Student: The target is cerato-platanin from Serpula lacrymans var. lacrymans.

Target sequence: MKYLSFLATLIIFTTPALSQYNAYFNPLNTAPYDDPVFPTSTVRCSQYLANKGYRTFADIPTFPNIGGFVNMTDATCGTCWKMTRVGGNETLVVAMIDGIGEGSPNTVTFDLSHSTMVSLGSYAIDLAVNAKQVKPSFCGL

Starting minibinder: MRSLAETKAIFERLYERTGEPVFRFAVVLHKKYKSEKELRRAIREYLSTPESPEEVEEFLEALLAASQ

The two are predicted to dock like this:
């Protein structure tokens, strides 16, 4: 009787050809994205959030993993972003629900909740992330 | 756009709710600096290096001691 052994599936980690971005917890411009009861009517994407029935930040499925763009053109409300700290291994999805300033799309920069920054591995106010936009359904949107 | 006073009040509530030192630090910076330009510079200087909540508290205590 011959012993048949099938090899375990080799999982090859490939780094996607992702852009690196700066991410901040910014005490000047960050809305209180960590506050579960803060009203969504005060952020740039308030109409999008109201249409979804999200009245407070805790209603957003990825809360507390939410944020906004420091600079943006064209509203990008309800976009979902898969993020990992450069040099880290914790990957999470973050819903973008705010746009703080106006700017060139070439200056994509994230302004995240403190909880998101800690989950990515940083207590500092900034870090570099590898990120790409993914389907909104990955954020439960 | 939220004013600096509204932003400070938000961080006061976040500190009361969570106890996270970064929110208390943000409140102290907002009390100390009057302009957005000065505040932005101070935030960058004091909050870009900590790797733990304990380091945030150390920087805060140093700032408070210097502000006497």
């Amino acid at each position: 009787m011959k012993y048949l052994s099938f090899l375990a599936t080799l999982i090859i980690f490939t780094t996607p050809a992702l852009s690196q971005y700066n991410a901040y917890f910014n005490p000047l411009n960050t809305a209180p994205y960590d506050d579960p009861v803060f009203p969504t009517s005060t952020v740039r994407c308030s109409q999008y959030l109201a249409n979804k029935g999200y009245r407070t930040f805790a209603d957003i499925p990825t809360f507390p993993n939410i944020g906004g763009f420091v600079n943006m053109t064209d509203a990008t409300c309800g976009t979902c972003w898969k993020m990992t700290r450069v040099g880290g291994n914790e990957t999470l999805v973050v819903a973008m629900i705010d746009g703080i300033g106006e700017g060139s799309p070439n200056t994509v920069t994230f302004d995240l909740s403190h909880s998101t920054m800690v989950s990515l591995g940083s207590y500092a106010i900034d870090l570099a992330v590898n990120a790409k936009q993914v389907k909104p359904s990955f954020c439960g949107l | 756009m939220r004013s600096l006073a509204e932003t400070k009040a938000i961080f006061e509530r976040l500190y009361e709710r969570t106890g996270e030192p970064v929110f208390r630090f943000a409140v102290v910076l907002h009390k100390k600096y009057k302009s957005e330009k000065e505040l932005r510079r101070a935030i960058r200087e004091y909050l870009s290096t900590p790797e733990s909540p304990e380091e945030v508290e150390e920087f805060l205590e140093a700032l408070l001691a210097a502000s006497q």

Tutor: Every structure and binding outcome here is a computed prediction, not an assay result.

Student: What does T7N+P53A do?

Tutor: Computed binding goes up. In the binder's first helix, Thr7 rests against the target's Leu28, whereas Asn7 uses its amide to hydrogen-bond to the backbone of target Pro27. The binder's His30 loses its own bond to that backbone, while its Ile43 gains contact with target Ile125. In the fourth helix, Ala53 touches target Tyr123 just as proline does. Neither swap can take sole credit, and both enter the parent sequence, the best design so far.

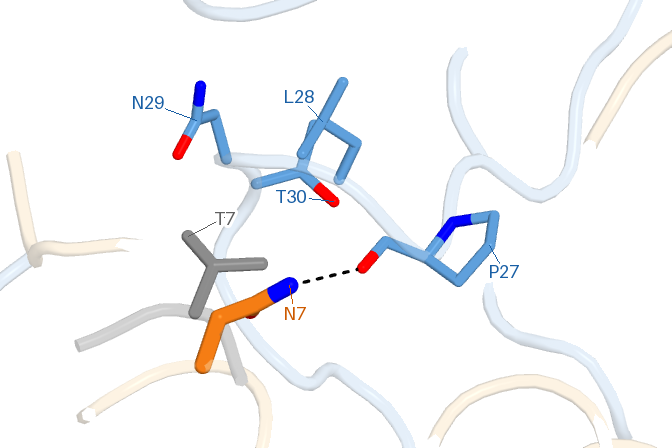
T7N beside target Pro27, Leu28, Asn29 and Thr30, with the old side chain gray, the new one orange and target residues blue. The close-ups each come from a single predicted structure, whose polar contacts are dashed; only those that persist from model to model count as bonds in the text.

Student: What about L47K, in the third helix?

Tutor: It scores below the parent sequence. Leu47 lies against target Ile125, and their backbones share a hydrogen bond. Lys47 keeps no lasting contact, and the backbone bond from binder Pro50 to target Ala124 goes too, as does Asn7's bond. A flexible, charged side chain probably sits poorly against that nonpolar isoleucine.

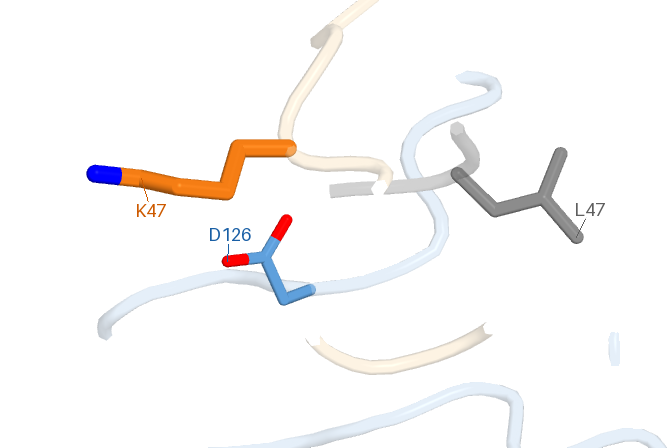
L47K near target Asp126, with the old binder laid onto the new pose.

Student: How does R40I+V56L fare?

Tutor: The pair is predicted to destabilize the complex. Arg40, in the third helix, both leans on target Leu28 and forms a salt bridge with target Glu102; isoleucine preserves only the nonpolar contact. In the fourth helix, Val56 grazes target Tyr123, and Leu56 has no steady partner. The missing salt bridge is a plausible cause, though the swaps are not separated.

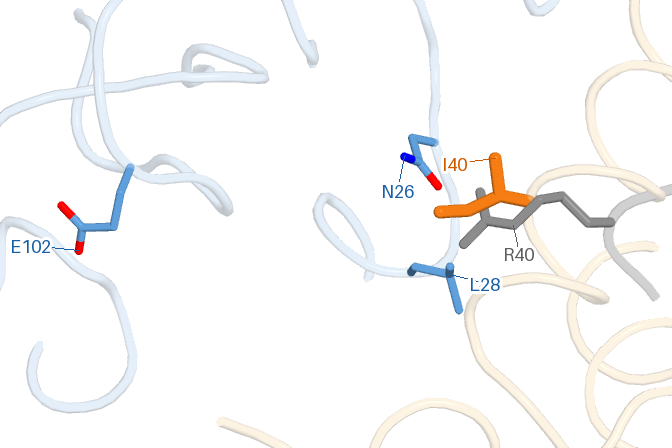
R40I with target Asn26, Leu28 and Glu102.

Student: And R13H+P50W?

Tutor: Computed binding goes down sharply, and the binder cannot be placed reliably. In the parent sequence, first-helix Arg13 just brushes target Asp35, while Pro50, in a loop, nestles against target Ala124 with a backbone hydrogen bond. Replacing a small, rigid proline with bulky tryptophan might disrupt that loop, but there is no trustworthy structure to confirm it.

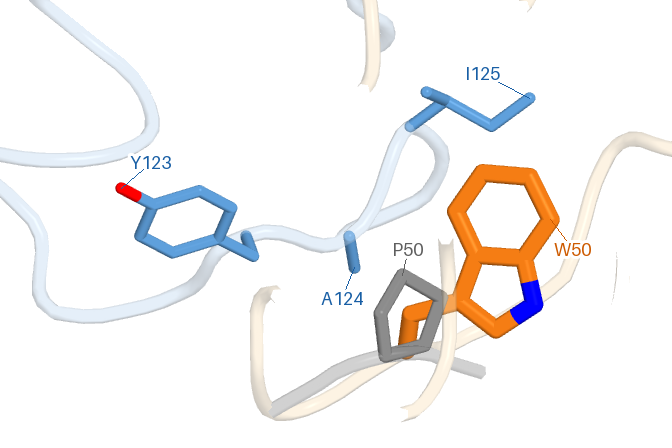
P50W with target Tyr123, Ala124 and Ile125.

Student: What happens with F11Y+E20D?

Tutor: This variant scores above the parent sequence and replaces it. In the first helix, Phe11 contacts target Pro27. Tyr11 keeps that contact, also lies against target Phe25 and Ala31, and hydrogen-bonds to the Pro27 backbone, which its added hydroxyl allows. In the following loop, Glu20 hardly reaches target His114, but the shorter Asp20 hydrogen-bonds to it. Either swap could contribute, and both carry forward.

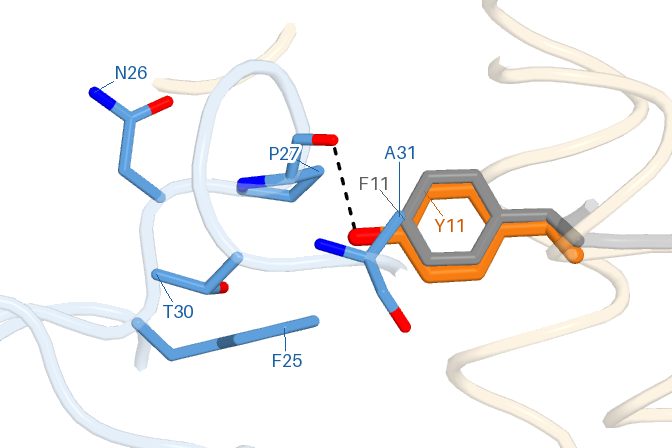
F11Y among target Phe25, Asn26, Pro27, Thr30 and Ala31.

Student: Where does R17E+A53E land?

Tutor: Below the parent sequence. Arg17, in the first helix, rests on target Pro36, and Glu17 loses that contact. Glu53 stays against target Tyr123 and even adds a hydrogen bond to it. I suspect position 17, because the nearby target residues Asp34 and Asp35 would make a new negative charge unwelcome.

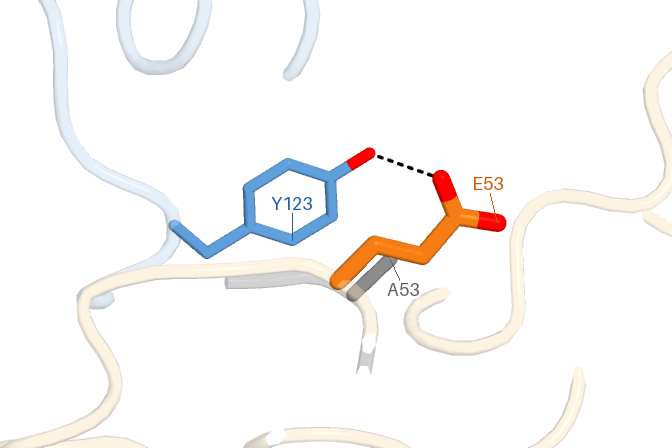
A53E beside target Tyr123.

Student: What is the result for I10V+R17D?

Tutor: Computed binding goes down, and the binder shifts on the target. First-helix Ile10 fits against target Ala31, Pro32 and Phe38, whereas the smaller valine touches Pro32 and Asp35. Asp17, like glutamate, finds no stable partner. Both a less complete nonpolar fit and an acid near acids could be responsible.

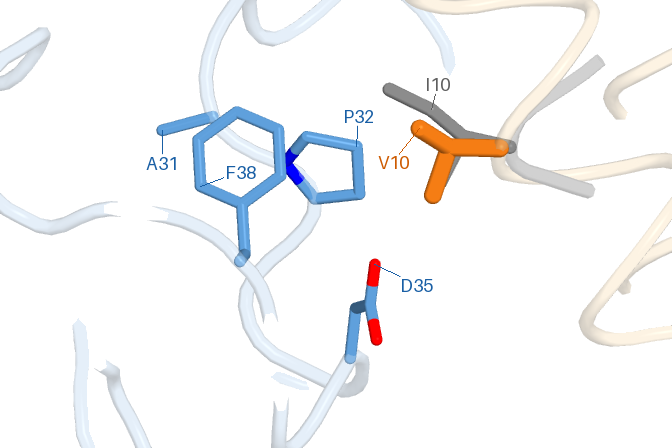
I10V with target Ala31, Pro32, Asp35 and Phe38.

Student: How about R2W+L47Y?

Tutor: They are predicted to destabilize the complex severely. Near the binder's N-terminus, Arg2 hydrogen-bonds to the backbone of target Asn29 and lies on target Pro32. Trp2 touches Pro32 and target Thr42 but gives up the bond. Tyr47 still meets target Ile125, yet their backbone bond is gone. The larger rings seem not to repay the lost hydrogen bonds, though I cannot divide the blame.

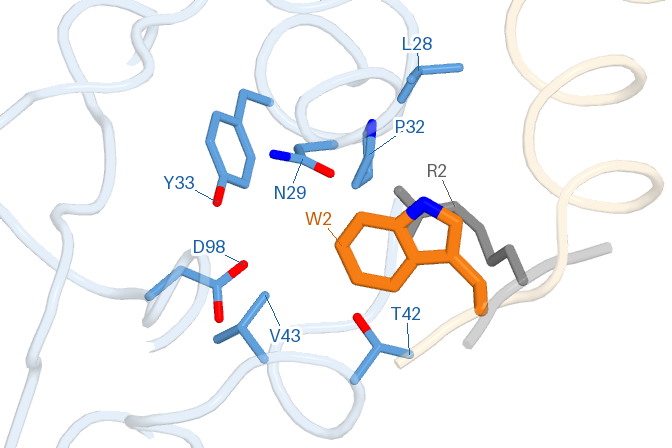
R2W with target Leu28, Asn29, Pro32, Tyr33, Thr42, Val43 and Asp98.

Student: What does R2K+F23L give?

Tutor: It scores far below the parent sequence, with no dependable binding arrangement. Lysine retains Arg2's charge but lacks the guanidinium group, which is well suited to bonding with backbone oxygens. Leucine removes the ring of second-helix Phe23, which lies against target Asp34 and His114. This variant alone cannot say which loss matters more.

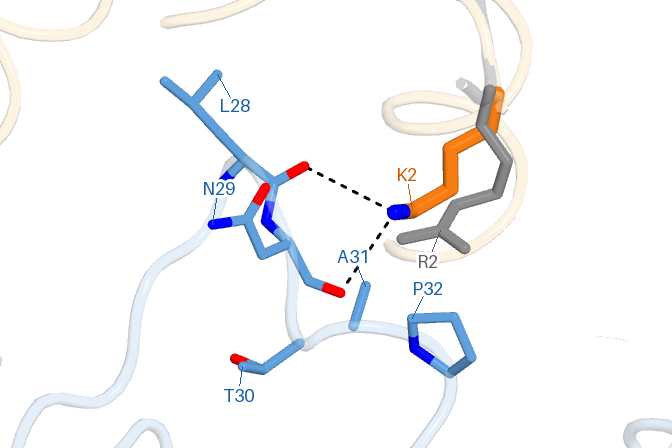
R2K beside target Leu28, Asn29, Thr30, Ala31 and Pro32.

Student: And E51K+A53P?

Tutor: Computed binding goes down. Glu51, in the loop before the fourth helix, forms a salt bridge with target Arg85. Lysine loses it, as expected when a positive charge replaces the arginine's negative partner. Pro53 here has no steady contact with target Tyr123, and binder Pro50 loses its backbone bond to target Ala124, so the charge reversal may not be the whole explanation.

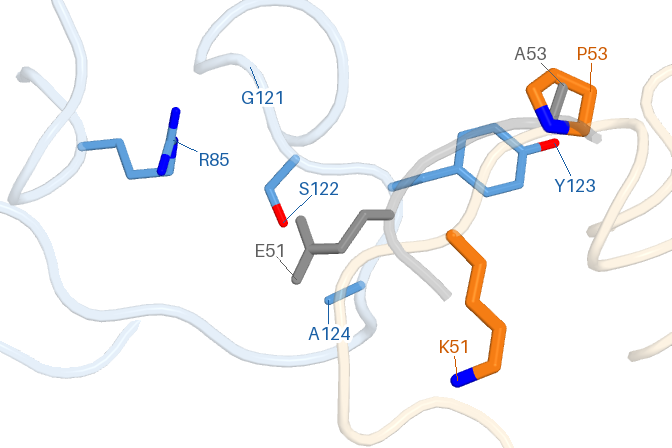
E51K+A53P with target Arg85, Gly121, Ser122, Tyr123 and Ala124.

Student: What comes of V22I+A53P?

Tutor: It scores about level with the parent sequence, which stays in place. Second-helix Val22 touches target His114, and the larger isoleucine extends to target Phe25 and Tyr123 as well. Pro53 keeps the Tyr123 contact this time. However, binder Leu47 and Pro50 lose their backbone bonds to target Ile125 and Ala124, so gains and losses may cancel.

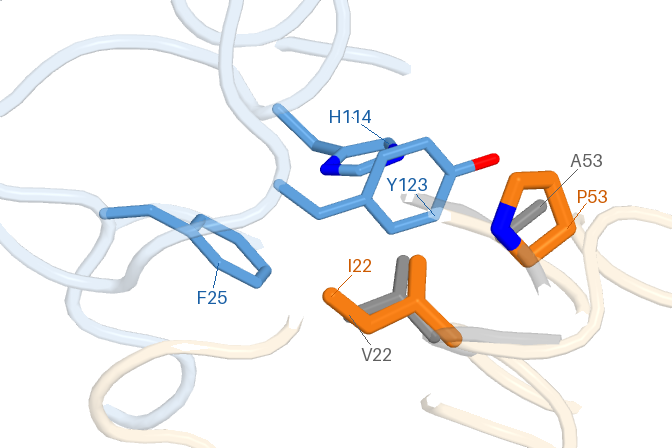
V22I+A53P with target Phe25, His114 and Tyr123.

Student: What does F23R do by itself?

Tutor: Computed binding goes down steeply, and no credible placement remains. Arginine might look like a partner for target Asp34, but the result suggests that this spot needs a nonpolar side chain against Asp34 and His114. Phe23 may also help hold the binder's own helices together.

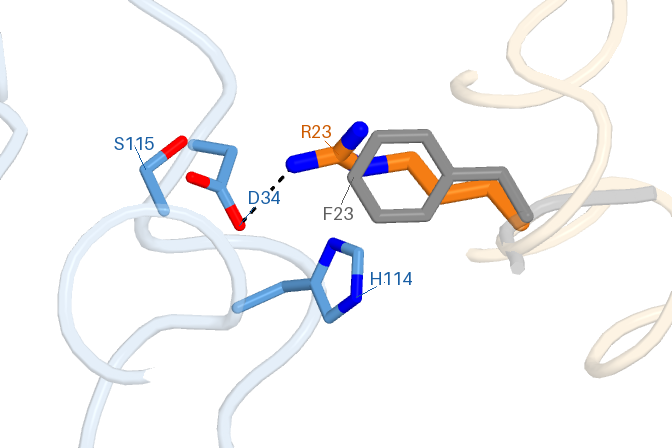
F23R with target Asp34, His114 and Ser115.

Student: How does R2M+D20W compare?

Tutor: It falls far below the parent sequence, and the binder's position is too uncertain to read new contacts. Methionine cannot reproduce Arg2's side-chain bonding to the target's Asn29 backbone, and tryptophan puts a large ring where little Asp20 bonds to target His114. Either could account for the drop.

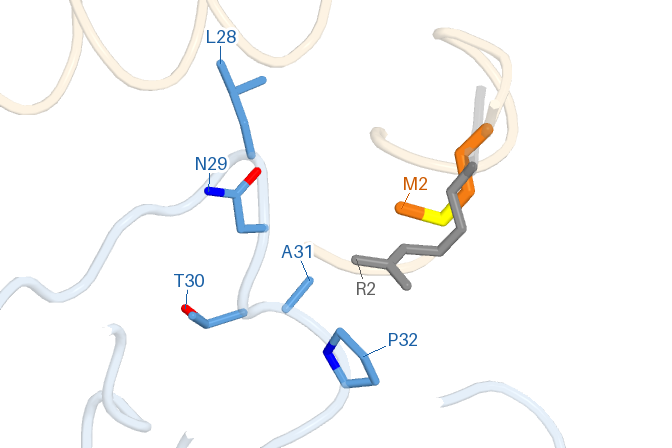
R2M near target Leu28, Asn29, Thr30, Ala31 and Pro32, with the variant laid onto the earlier design's pose.

Student: What about R13E?

Tutor: That swap is predicted to destabilize the complex. In the current parent sequence, Arg13 forms a salt bridge with target Asp35. Glu13 instead puts a negative charge close to that aspartate. With nothing else swapped, trading attraction for repulsion is the likely explanation.

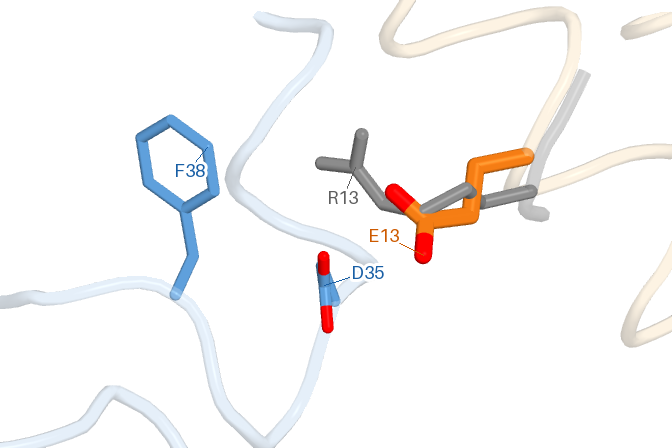
R13E with target Asp35 and Phe38.

Student: And F23L on its own?

Tutor: It scores below the parent sequence. Leu23 still contacts target His114 but no longer target Asp34, so the broad, flat ring appears to cover this surface better. The drop is milder than with arginine, consistent with a nonpolar preference. It is also milder than with R2K+F23L, which suggests that losing Arg2 adds to the damage there.

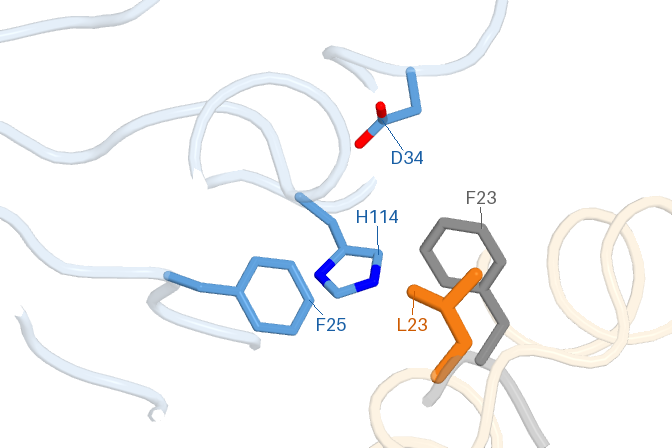
F23L with target Phe25, Asp34 and His114.

Student: What does A26L do?

Tutor: Computed binding goes up substantially. Ala26, in the second helix, makes no consistent target contact in the parent sequence. Leucine reaches target Phe25 and Pro27, probably filling a gap and shielding their nonpolar rings from water. The gain belongs to this swap alone, and it is kept.

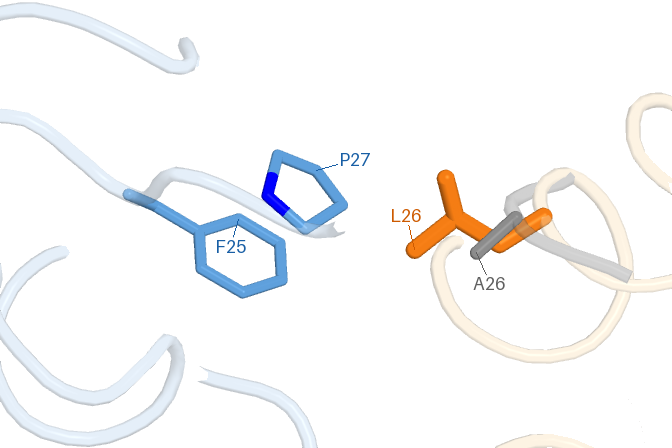
A26L against target Phe25 and Pro27.

Student: Which design is best overall?

Tutor: That one, carrying T7N+F11Y+E20D+A26L+P53A. It scores far above the starting design, and its interface is predicted with confidence.

Final sequence: MRSLAENKAIYERLYERTGDPVFRFLVVLHKKYKSEKELRRAIREYLSTPESAEEVEEFLEALLAASQ

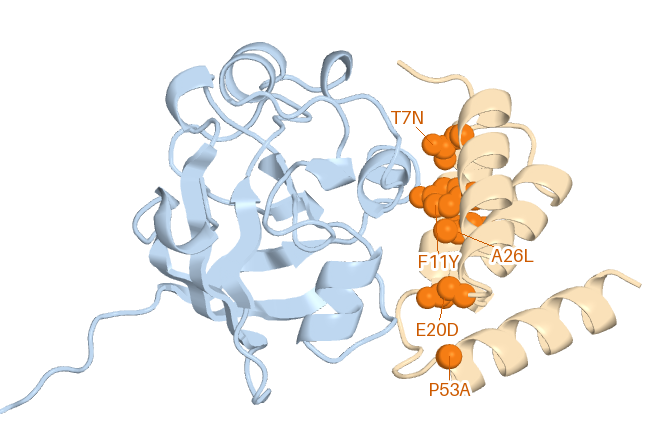
The whole final complex, with the target pale blue, the binder pale orange and side chains that differ from the start as orange spheres.

Student: So what does this target want from a binder?

Tutor: The predictions favor close nonpolar cover of the target's loop residues Phe25, Pro27 and Leu28, supplied by binder Tyr11, Leu26, Leu39 and Ile43, with Leu26 the best-supported gain. Binder Ile10 covers target Ala31, Pro32 and Phe38. That stretch of the target also offers exposed backbone, which suits hydrogen-bond donors such as binder Arg2, Asn7 and Tyr11, although swaps at those positions always come paired with another.

Around target His114, the predictions favor an aromatic ring at binder position 23 and, less certainly, a short acid at 20. Charges should complement the target, with binder Arg13 facing Asp35 and binder Glu51 facing Arg85. At the target's Tyr123 to Ile125, they favor keeping binder Leu47 and Pro50 with their backbone bonds, while position 53 seems more tolerant.

They disfavor acids at binder position 13 and probably 17, lysine at 47, and arginine or leucine at 23. Every variant that replaces Arg2, Arg40 or Glu51, or introduces tryptophan, also scores lower. Added bulk looks most useful where it fills a nonpolar gap and leaves the surrounding hydrogen bonds intact.